Designing a minibinder against a TfoX-like protein

The target is a TfoX-like protein from Microbacterium, and the sequence here may be a single domain of it. Its binding site is made mainly of strands and loops, with methionines and aromatic residues lying among lysines and arginines.

Target sequence: MPLSEAQGELTDRVRALLADEPDLEEKAMFGSRAFLLDEKIVVAVFRDASLLVRVHVEEAASLVLEPGASPAVMGPQRREMGPGWLLVDHDHLDDDTRLLFWLDAARDFRRGQG

Starting binder, 75 residues in three helices: DNEEELDRLFDRFFELVDEFAKETGESFDEILEFVFERYVKHFDDDDDFFSPDDMKKFIRILEEKLEKMRRKRKQ

Predicted starting complex, target first:
Amino acid sequence: MPLSEAQGELTDRVRALLADEPDLEEKAMFGSRAFLLDEKIVVAVFRDASLLVRVHVEEAASLVLEPGASPAVMGPQRREMGPGWLLVDHDHLDDDTRLLFWLDAARDFRRGQG
Amino acid sequence: DNEEELDRLFDRFFELVDEFAKETGESFDEILEFVFERYVKHFDDDDDFFSPDDMKKFIRILEEKLEKMRRKRKQ
Repeated sequence: MPLSEAQGELTDRVRALLADEPDLEEKAMFGSRAFLLDEKIVVAVFRDASLLVRVHVEEAASLVLEPGASPAVMGPQRREMGPGWLLVDHDHLDDDTRLLFWLDAARDFRRGQG
Repeated sequence: DNEEELDRLFDRFFELVDEFAKETGESFDEILEFVFERYVKHFDDDDDFFSPDDMKKFIRILEEKLEKMRRKRKQ
């Protein structure tokens, strides 16, 4: 599957799984489709169909060990975006159970924001 | 080409991030949160894939905030 199609398909899956959230917004952002709850980014689907996930900083050290997870980086210099920003490879998101795991982590982040 | 221009714009953006961090004491992740919040409030979700124009918007957000902070300190 071409990467542009994979991005669109993952985006559709995320949209469907978050559809019940009352303040869900979508925005195009740095080559991604970002999903926001209460105006804060919780996940984004990148061009290569990897998933950017906002998580609680205190959970990041364990979550980064999950299959396909790594610290998110930005730009050609690969600057780390911070401990609460994780990237999940597309190859570990084929299963909706795994996708929901990450979406639940992102929703937990948003709920913990107060 | 777009890749070369994006590289230059990323260099400029990180330069501004470093300047912003020095003046505010904020970390990169805090600065990114600010930039993302301003970006999503001001731009449409129908944009194409990430381009030099998107990075220019990030740069503008930081430049404008820095200018406001420096002007406010001089008053």

Nothing here is measured in a laboratory: every structure and outcome is a computed prediction.

At the start, the binder's first helix lies along the target loop from Met74 to Arg79, while its second helix reaches the target's Met81, Trp85 and Lys40. Each round mutates the best binder so far, called the parent, and only mutations that improve on it are carried forward.

1. Would threonine in place of Asp29 and methionine in place of Phe50 improve on the parent? No, the prediction is a setback. In the parent, Asp29 on the second helix touches the target's Gly82, and Phe50 in the following loop rests on the target's Phe30. The variant cannot be placed reliably on the target, so its contacts offer no explanation.

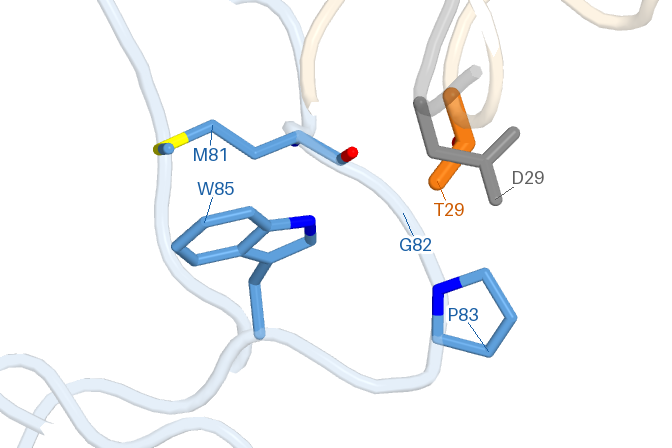
Threonine in place of Asp29, overlaid on the parent's pose near the target's Gly82, Pro83 and Trp85, with the old side chain gray, the new one orange and target residues blue. Throughout, dashed lines are the polar contacts of just the one model drawn; the text goes by what most predictions agree on, which may be fewer bonds.

2. Is aspartate in place of Glu37 good or bad for binding? Neither, as predicted binding holds steady. This second-helix side chain becomes shorter but keeps its negative charge and its salt bridge to the target's Lys40, which probably accounts for the tie.

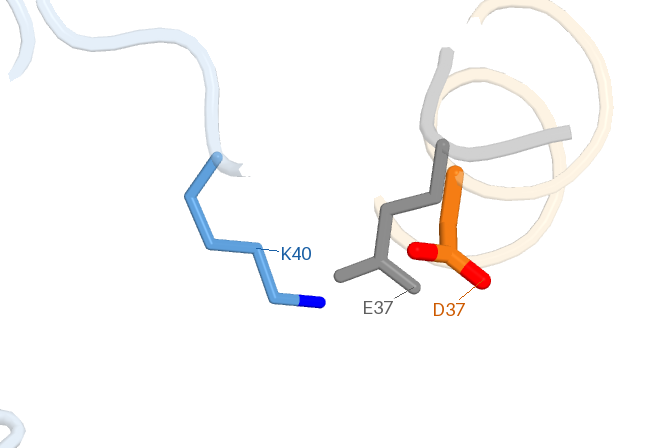
Aspartate in place of Glu37, beside the target's Lys40.

3. What do isoleucine in place of Phe10 and methionine in place of Glu33 do to binding? It is predicted to weaken. The parent's Phe10, on the first helix, covers the target's Met74, Gly75 and Pro76. Its Glu33, on the second, forms salt bridges with the target's Lys40 and Arg54. A ring and a charge go together, and with no dependable model of the new complex, neither can be singled out.

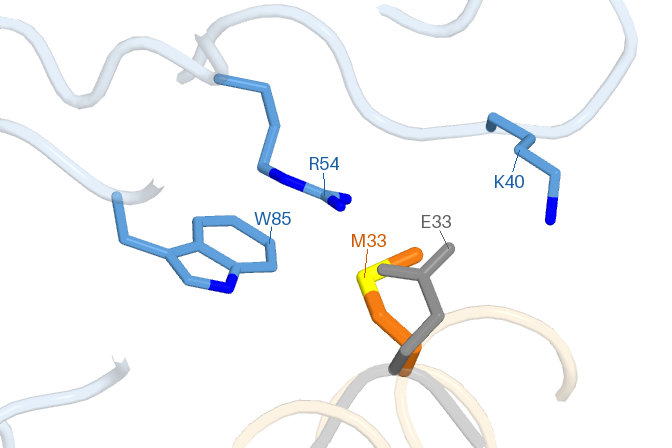
Methionine in place of Glu33, overlaid on the parent's pose near the target's Lys40, Arg54 and Trp85.

4. How do serine in place of Phe14 and asparagine in place of Val17 affect how favorable binding is? It becomes far less favorable in the prediction. On the first helix, Phe14 lies against the target's Met74 and Arg79, while Val17 only grazes that arginine. The variant's position is uncertain, but two small polar residues plausibly leave too little hydrophobic surface facing this loop.

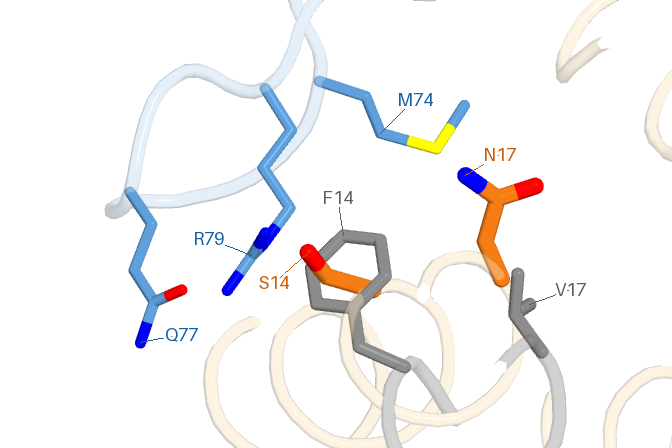
Serine in place of Phe14 and asparagine in place of Val17, with the target's Met74, Gln77 and Arg79.

5. With tyrosine in place of both Phe14 and Phe36, would the binder hold on more firmly? No, it is expected to hold less firmly. The parent's Phe36, on the second helix, sits among the target's Met29, Phe30, Ile41, Met81 and Trp85. Burying a hydroxyl there or at binder position 14 may be costly, though no trustworthy structure emerges to show it.

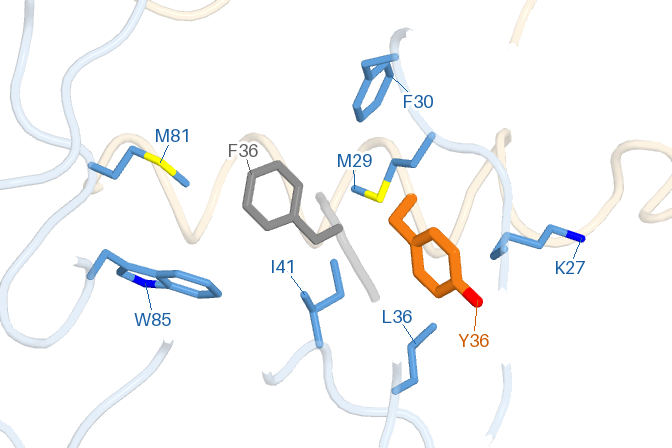
Tyrosine in place of Phe36, with the target's Met29, Phe30, Ile41, Met81 and Trp85.

6. Say we put arginine in place of Phe13 and lysine in place of Phe58: gain, loss or no real change? A large predicted loss. Both rings, from the first and third helices respectively, touch the target's Met74, and Phe58 also meets the target's Phe30. The new arrangement is unresolved, but positive charges probably suit neither this oily patch nor the packing of the binder's own helices.

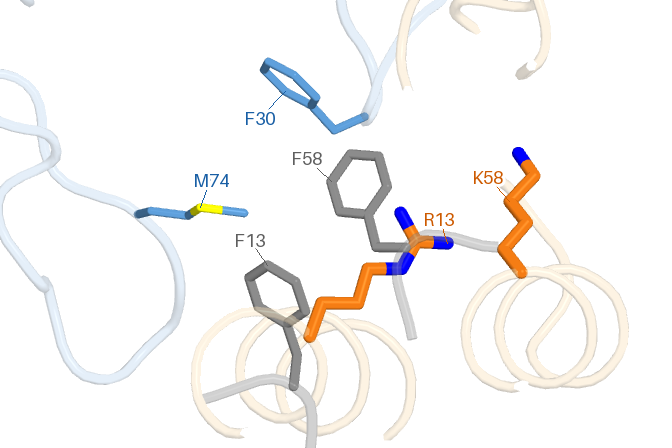
Arginine in place of Phe13 and lysine in place of Phe58, overlaid on the parent's pose near the target's Phe30 and Met74.

7. Would glutamine in place of Phe28 improve on the parent? Yes, the predicted improvement is large. On the second helix, Phe28 simply leans against the target's Arg79, Glu80 and Met81. Glutamine still rests on Met81, and it adds hydrogen bonds to Arg79 and to the backbone of Glu80 and Met81. An amide can both donate and accept hydrogen bonds, which likely suits this loop better than a ring does. Elsewhere, the backbone of the binder's Asp29 gains a hydrogen bond to the target's Trp85, while the binder's Asp11 loses one to the target's Gln77. This variant becomes the parent.

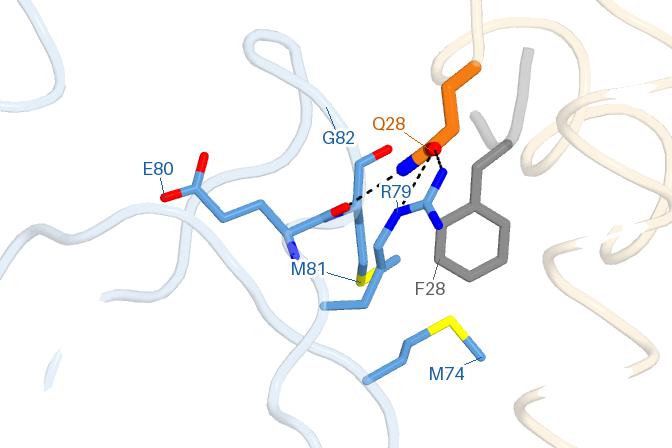
Glutamine in place of Phe28, with the target's Arg79, Glu80 and Met81.

8. Are tyrosine in place of Phe10 and asparagine in place of Tyr39 good or bad for binding? Bad, as predicted binding drops sharply. Tyr10 keeps the old ring's contacts, but Asn39 on the second helix gives up the target's Met29 and Phe30. The binder's Phe58 also leaves the target's Met74. Losing the Tyr39 ring is the likelier cause, though the pair leaves that unproven.

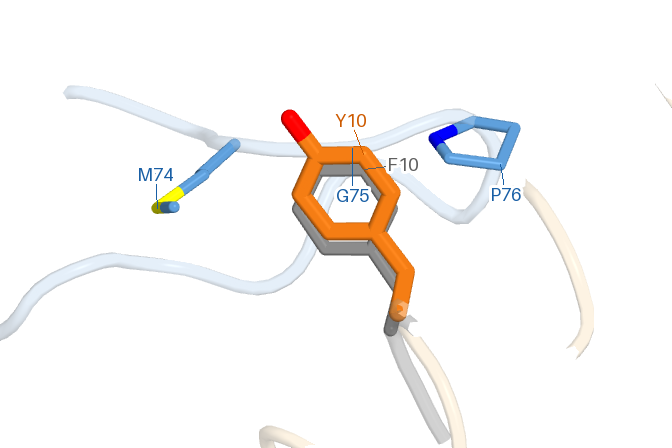
Tyrosine in place of Phe10, with the target's Met74, Gly75 and Pro76.

9. What follows from asparagine in place of Asp48 and leucine in place of Phe49? Modelled binding is essentially unchanged. In the binder's loop, residue 48 still bonds to the target's Gly31 backbone to backbone, a link that needs no particular side chain. Leucine takes over the ring's contact with the target's Arg47.

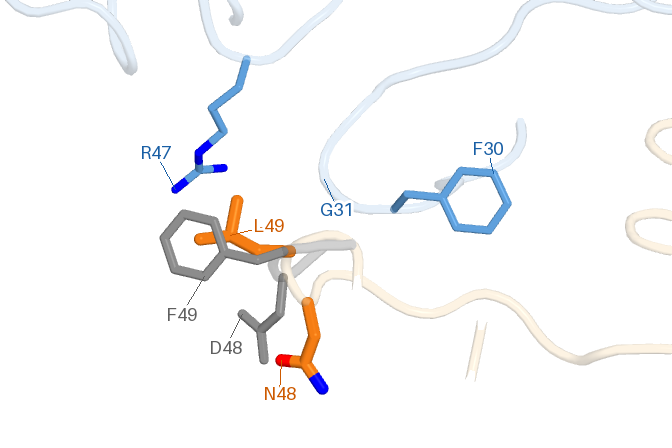
Asparagine in place of Asp48 and leucine in place of Phe49, with the target's Phe30, Gly31 and Arg47.

10. How favorable is binding with serine in place of Asp18 and isoleucine in place of Glu33? It is computed to be much less favorable. Asp18 on the first helix pairs with the target's Arg79, and Glu33 with the target's Arg54. Both salt bridges vanish: serine finds no lasting partner, and isoleucine settles on the target's Trp85. The binder's Gln28, Leu32 and Glu37 also lose links to the target's Arg79, Met74 and Lys40 respectively, suggesting a wider disturbance.

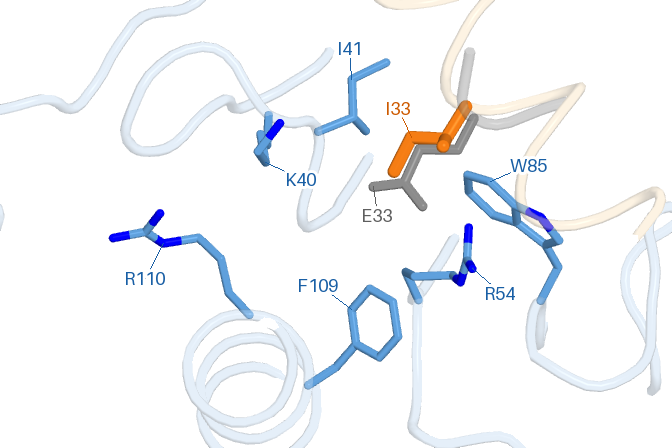
Isoleucine in place of Glu33, with the target's Lys40, Arg54 and Trp85.

11. Would the binder grip more firmly with asparagine in place of Asp29 and histidine in place of Phe36? No, its predicted grip is far weaker. The parent's Asp29 fits against the target from Gly82 to Trp85, with hydrogen bonds to Gly84 and Trp85, while its Phe36 occupies the hydrophobic patch. Either the lost charge or the more polar ring could be responsible, and the variant's placement is too uncertain to tell.

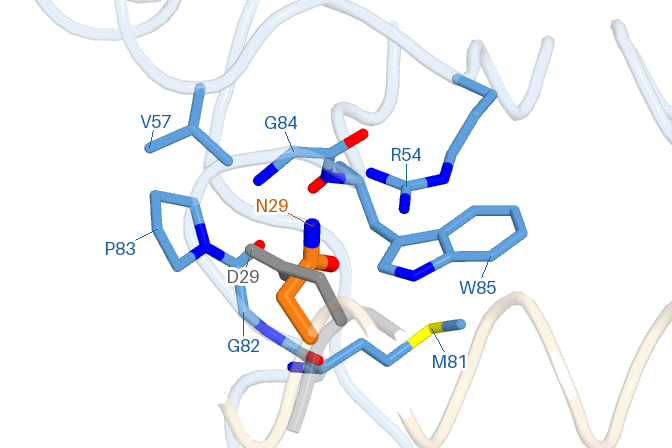
Asparagine in place of Asp29, overlaid on the parent's pose near the target's Arg54 and Gly82 to Trp85.

12. Suppose we put asparagine in place of Glu37 and alanine in place of Val40: gain, loss or neither? A predicted gain. Asn37 still touches the target's Lys40 but trades the salt bridge for a hydrogen bond to the backbone of the target's Ile41. Ala40 stays against the target's Met29, and its backbone bonds to the target's Lys27. Shorter side chains may let the second helix sit closer to these strands, although the binder's Phe36 loses touch with Ile41. Both mutations pass into the parent.

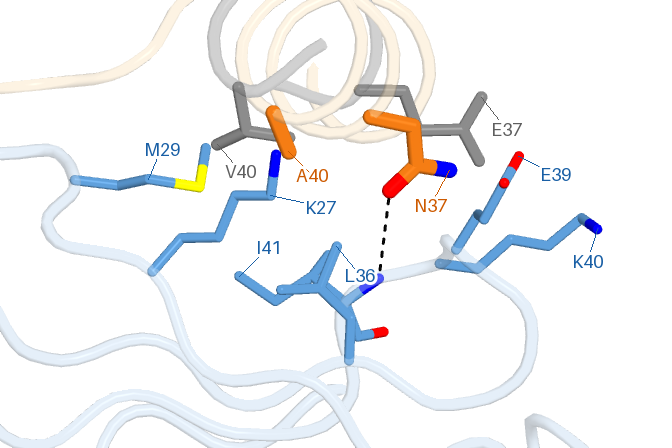
Asparagine in place of Glu37 and alanine in place of Val40, with the target's Lys27, Met29, Lys40 and Ile41.

13. Would asparagine in place of Phe50 improve on the parent? No, the prediction is a sideways move. This loop position lets go of the target's Phe30, while the binder's Phe36 picks up the target's Met29 and Ile41, and its Ala40 shifts from Met29 to the target's Lys27. The lost contact may be minor, or these shifts may offset it.

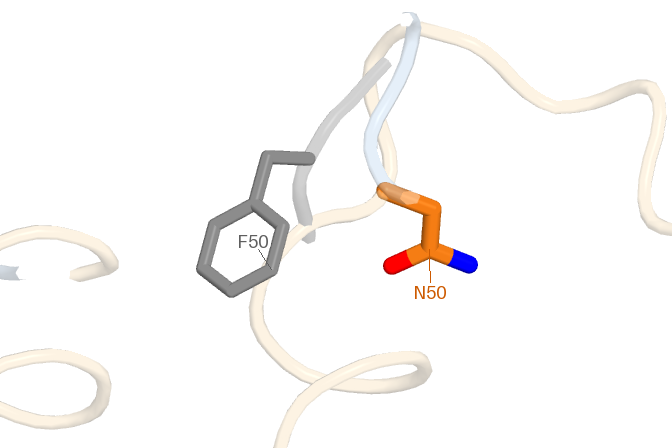
Asparagine in place of Phe50, with the parent overlaid on the new pose and no target residue near enough to draw.

14. Are histidine in place of Asp11 and lysine in place of Tyr39 good or bad for binding? Bad, with a steep fall in predicted affinity. Position 11 on the first helix has no stable target contact before or after. Tyr39 rests on the target's Met29, whereas lysine merely brushes the target's Phe30, and the binder's Phe49 parts from the target's Arg47. As in round 8, suspicion falls on the missing tyrosine ring.

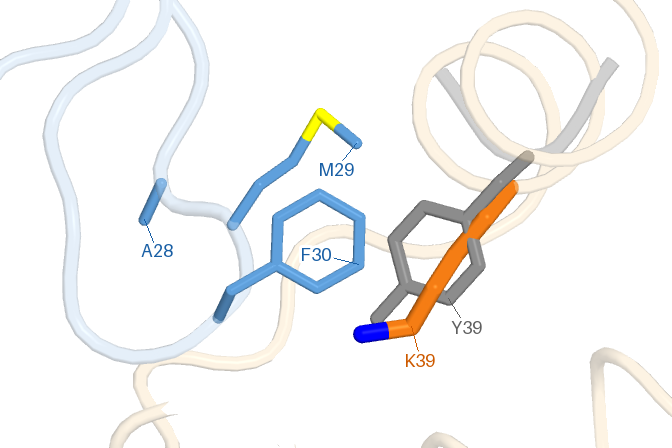
Lysine in place of Tyr39, with the target's Ala28, Met29 and Phe30.

15. What effect do tryptophan in place of Phe14 and alanine in place of Asp48 have on binding? Little or none is predicted. The larger ring keeps the target's Met74 and Arg79, while alanine gives up a salt bridge to the target's Arg47. The binder's Asp11 gains a hydrogen bond to the target's Gln77, and its Phe13 replaces its Leu32 against Met74. The changes may be harmless or may cancel.

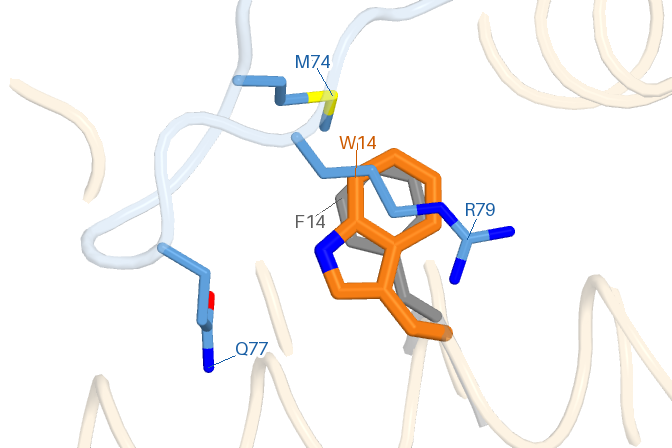
Tryptophan in place of Phe14, with the target's Met74, Gln77 and Arg79.

16. How does leucine in place of both Phe14 and Phe36 affect how favorable binding is? It becomes far less favorable in the model. Leu14 retains only the target's Arg79 and Leu36 only its Trp85, so neither reaches the target's methionines. The binder's Gln28 loses hydrogen bonds and its Phe10 slips off the target's Pro76. A new salt bridge from the binder's Asp29 to the target's Arg54 apparently cannot compensate.

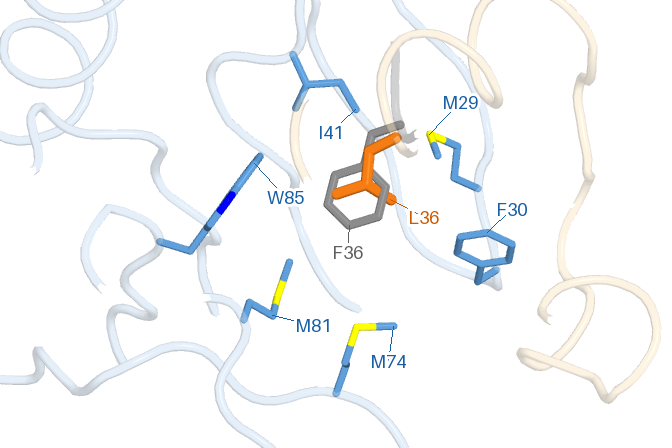
Leucine in place of Phe36, with the target's Met74, Met81 and Trp85.

17. With serine in place of Thr24 and glycine in place of Glu33, would the binder hold on more firmly? Yes, more firmly, according to the prediction. Position 24 on the first helix has no lasting target contact in either form. Glu33 has salt bridges to the target's Arg54 and Arg110 and touches its Trp85 and Phe109, whereas glycine hardly reaches Arg54 and Trp85. The contacts do not explain the gain, though relief of crowding is one possibility. Both mutations are carried forward.

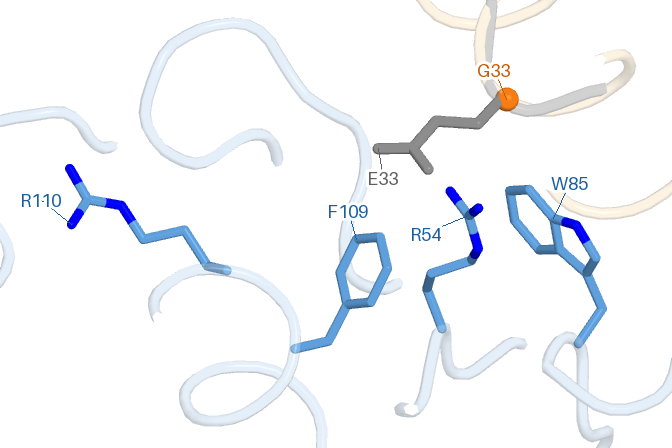
Glycine in place of Glu33, with the target's Arg54, Trp85, Phe109 and Arg110.

18. Say we put serine in place of Leu32: gain, loss or no real change? A predicted loss. Leu32 on the second helix spans the target's Met74 and Met81. Serine bonds to the Met81 backbone and touches that residue and the target's Trp85, but misses Met74. Meanwhile, the binder's Gln28 loses its own bond to Met81, and its Phe36 leaves Trp85. Hydrophobic bulk seems worth more here than the new hydrogen bond.

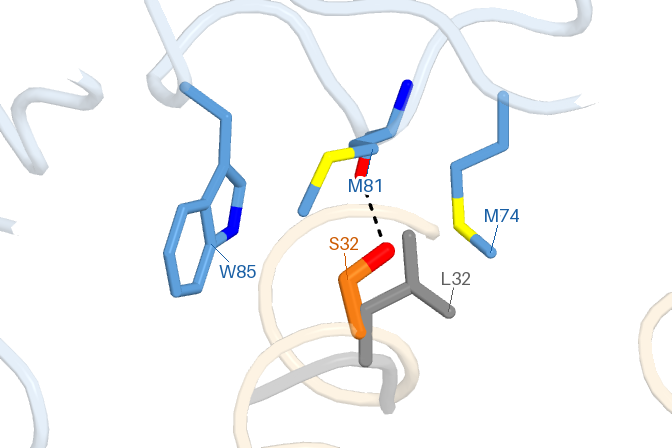
Serine in place of Leu32, with the target's Met74, Met81 and Trp85.

19. Would aspartate in place of Glu30 and leucine in place of Phe36 improve on the parent? No, predicted binding is about the same. On the second helix, Asp30 turns a glancing contact with the target's Arg54 into a salt bridge. Leu36 again keeps the target's Trp85 but loses its Met74 and Met81. Either the bridge offsets that loss, or leucine is tolerable here and round 16 owes more to the change at the binder's Phe14.

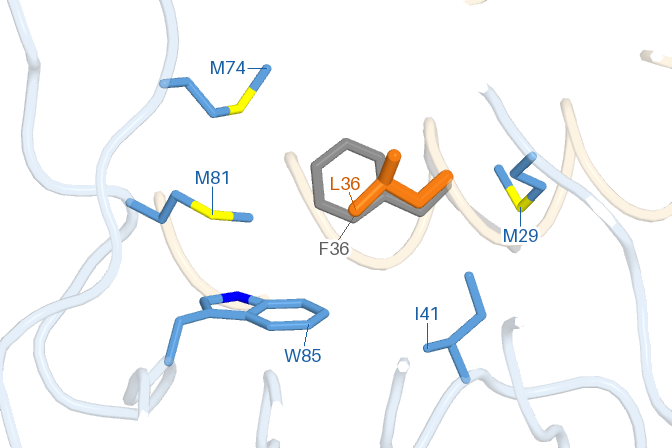
Leucine in place of Phe36, with the target's Met29, Ile41, Met74, Met81 and Trp85.

The best design comes from round 17 and is predicted to bind far better than the start, with a confidently modelled interface. Its new residues are Ser24, Gln28, Gly33, Asn37 and Ala40.

Final binder: DNEEELDRLFDRFFELVDEFAKESGESQDEILGFVFNRYAKHFDDDDDFFSPDDMKKFIRILEEKLEKMRRKRKQ

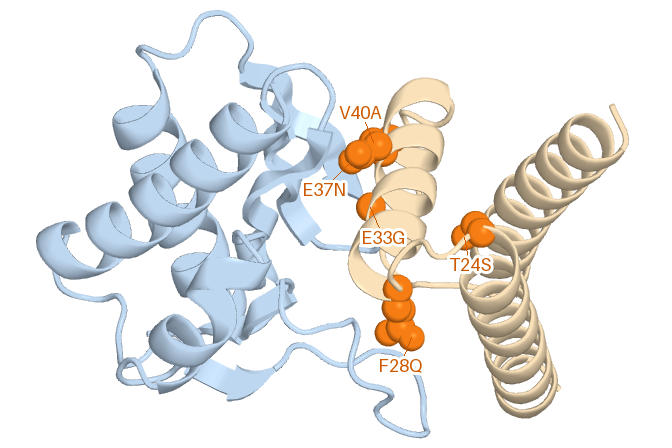
The final complex, with the target pale blue, the binder pale orange and side chains that differ from the start as orange spheres.

Against this target, the predictions favor hydrophobic cover for its Met74, Met81 and Trp85, and for its Met29 and Phe30. The binder supplies this through leucine at 32 and aromatic rings at 10, 14, 36, 39 and 58, though only Leu32 is tested alone. Tryptophan at 14 and leucine at 36 each hold level in one pairing, and loop positions 48 to 50 show some freedom.

Around that patch, the predictions favor amides that reach the target's backbone. Glutamine at binder position 28 is the clearest case, and asparagine at 37 helps in combination with alanine at 40. They also favor glycine at 33 together with serine at 24 and, on the evidence of paired mutations, keeping Asp18 beside the target's Arg79 and Asp29 against the loop leading to the target's Trp85.

They disfavor serine at binder position 32 and, less directly, small polar or charged replacements for the rings at 13, 14, 39 and 58, more polar rings at 36, and bulky hydrophobic residues at 33. A salt bridge alone is no reason to keep a residue, since two of the predicted gains come with bridges removed.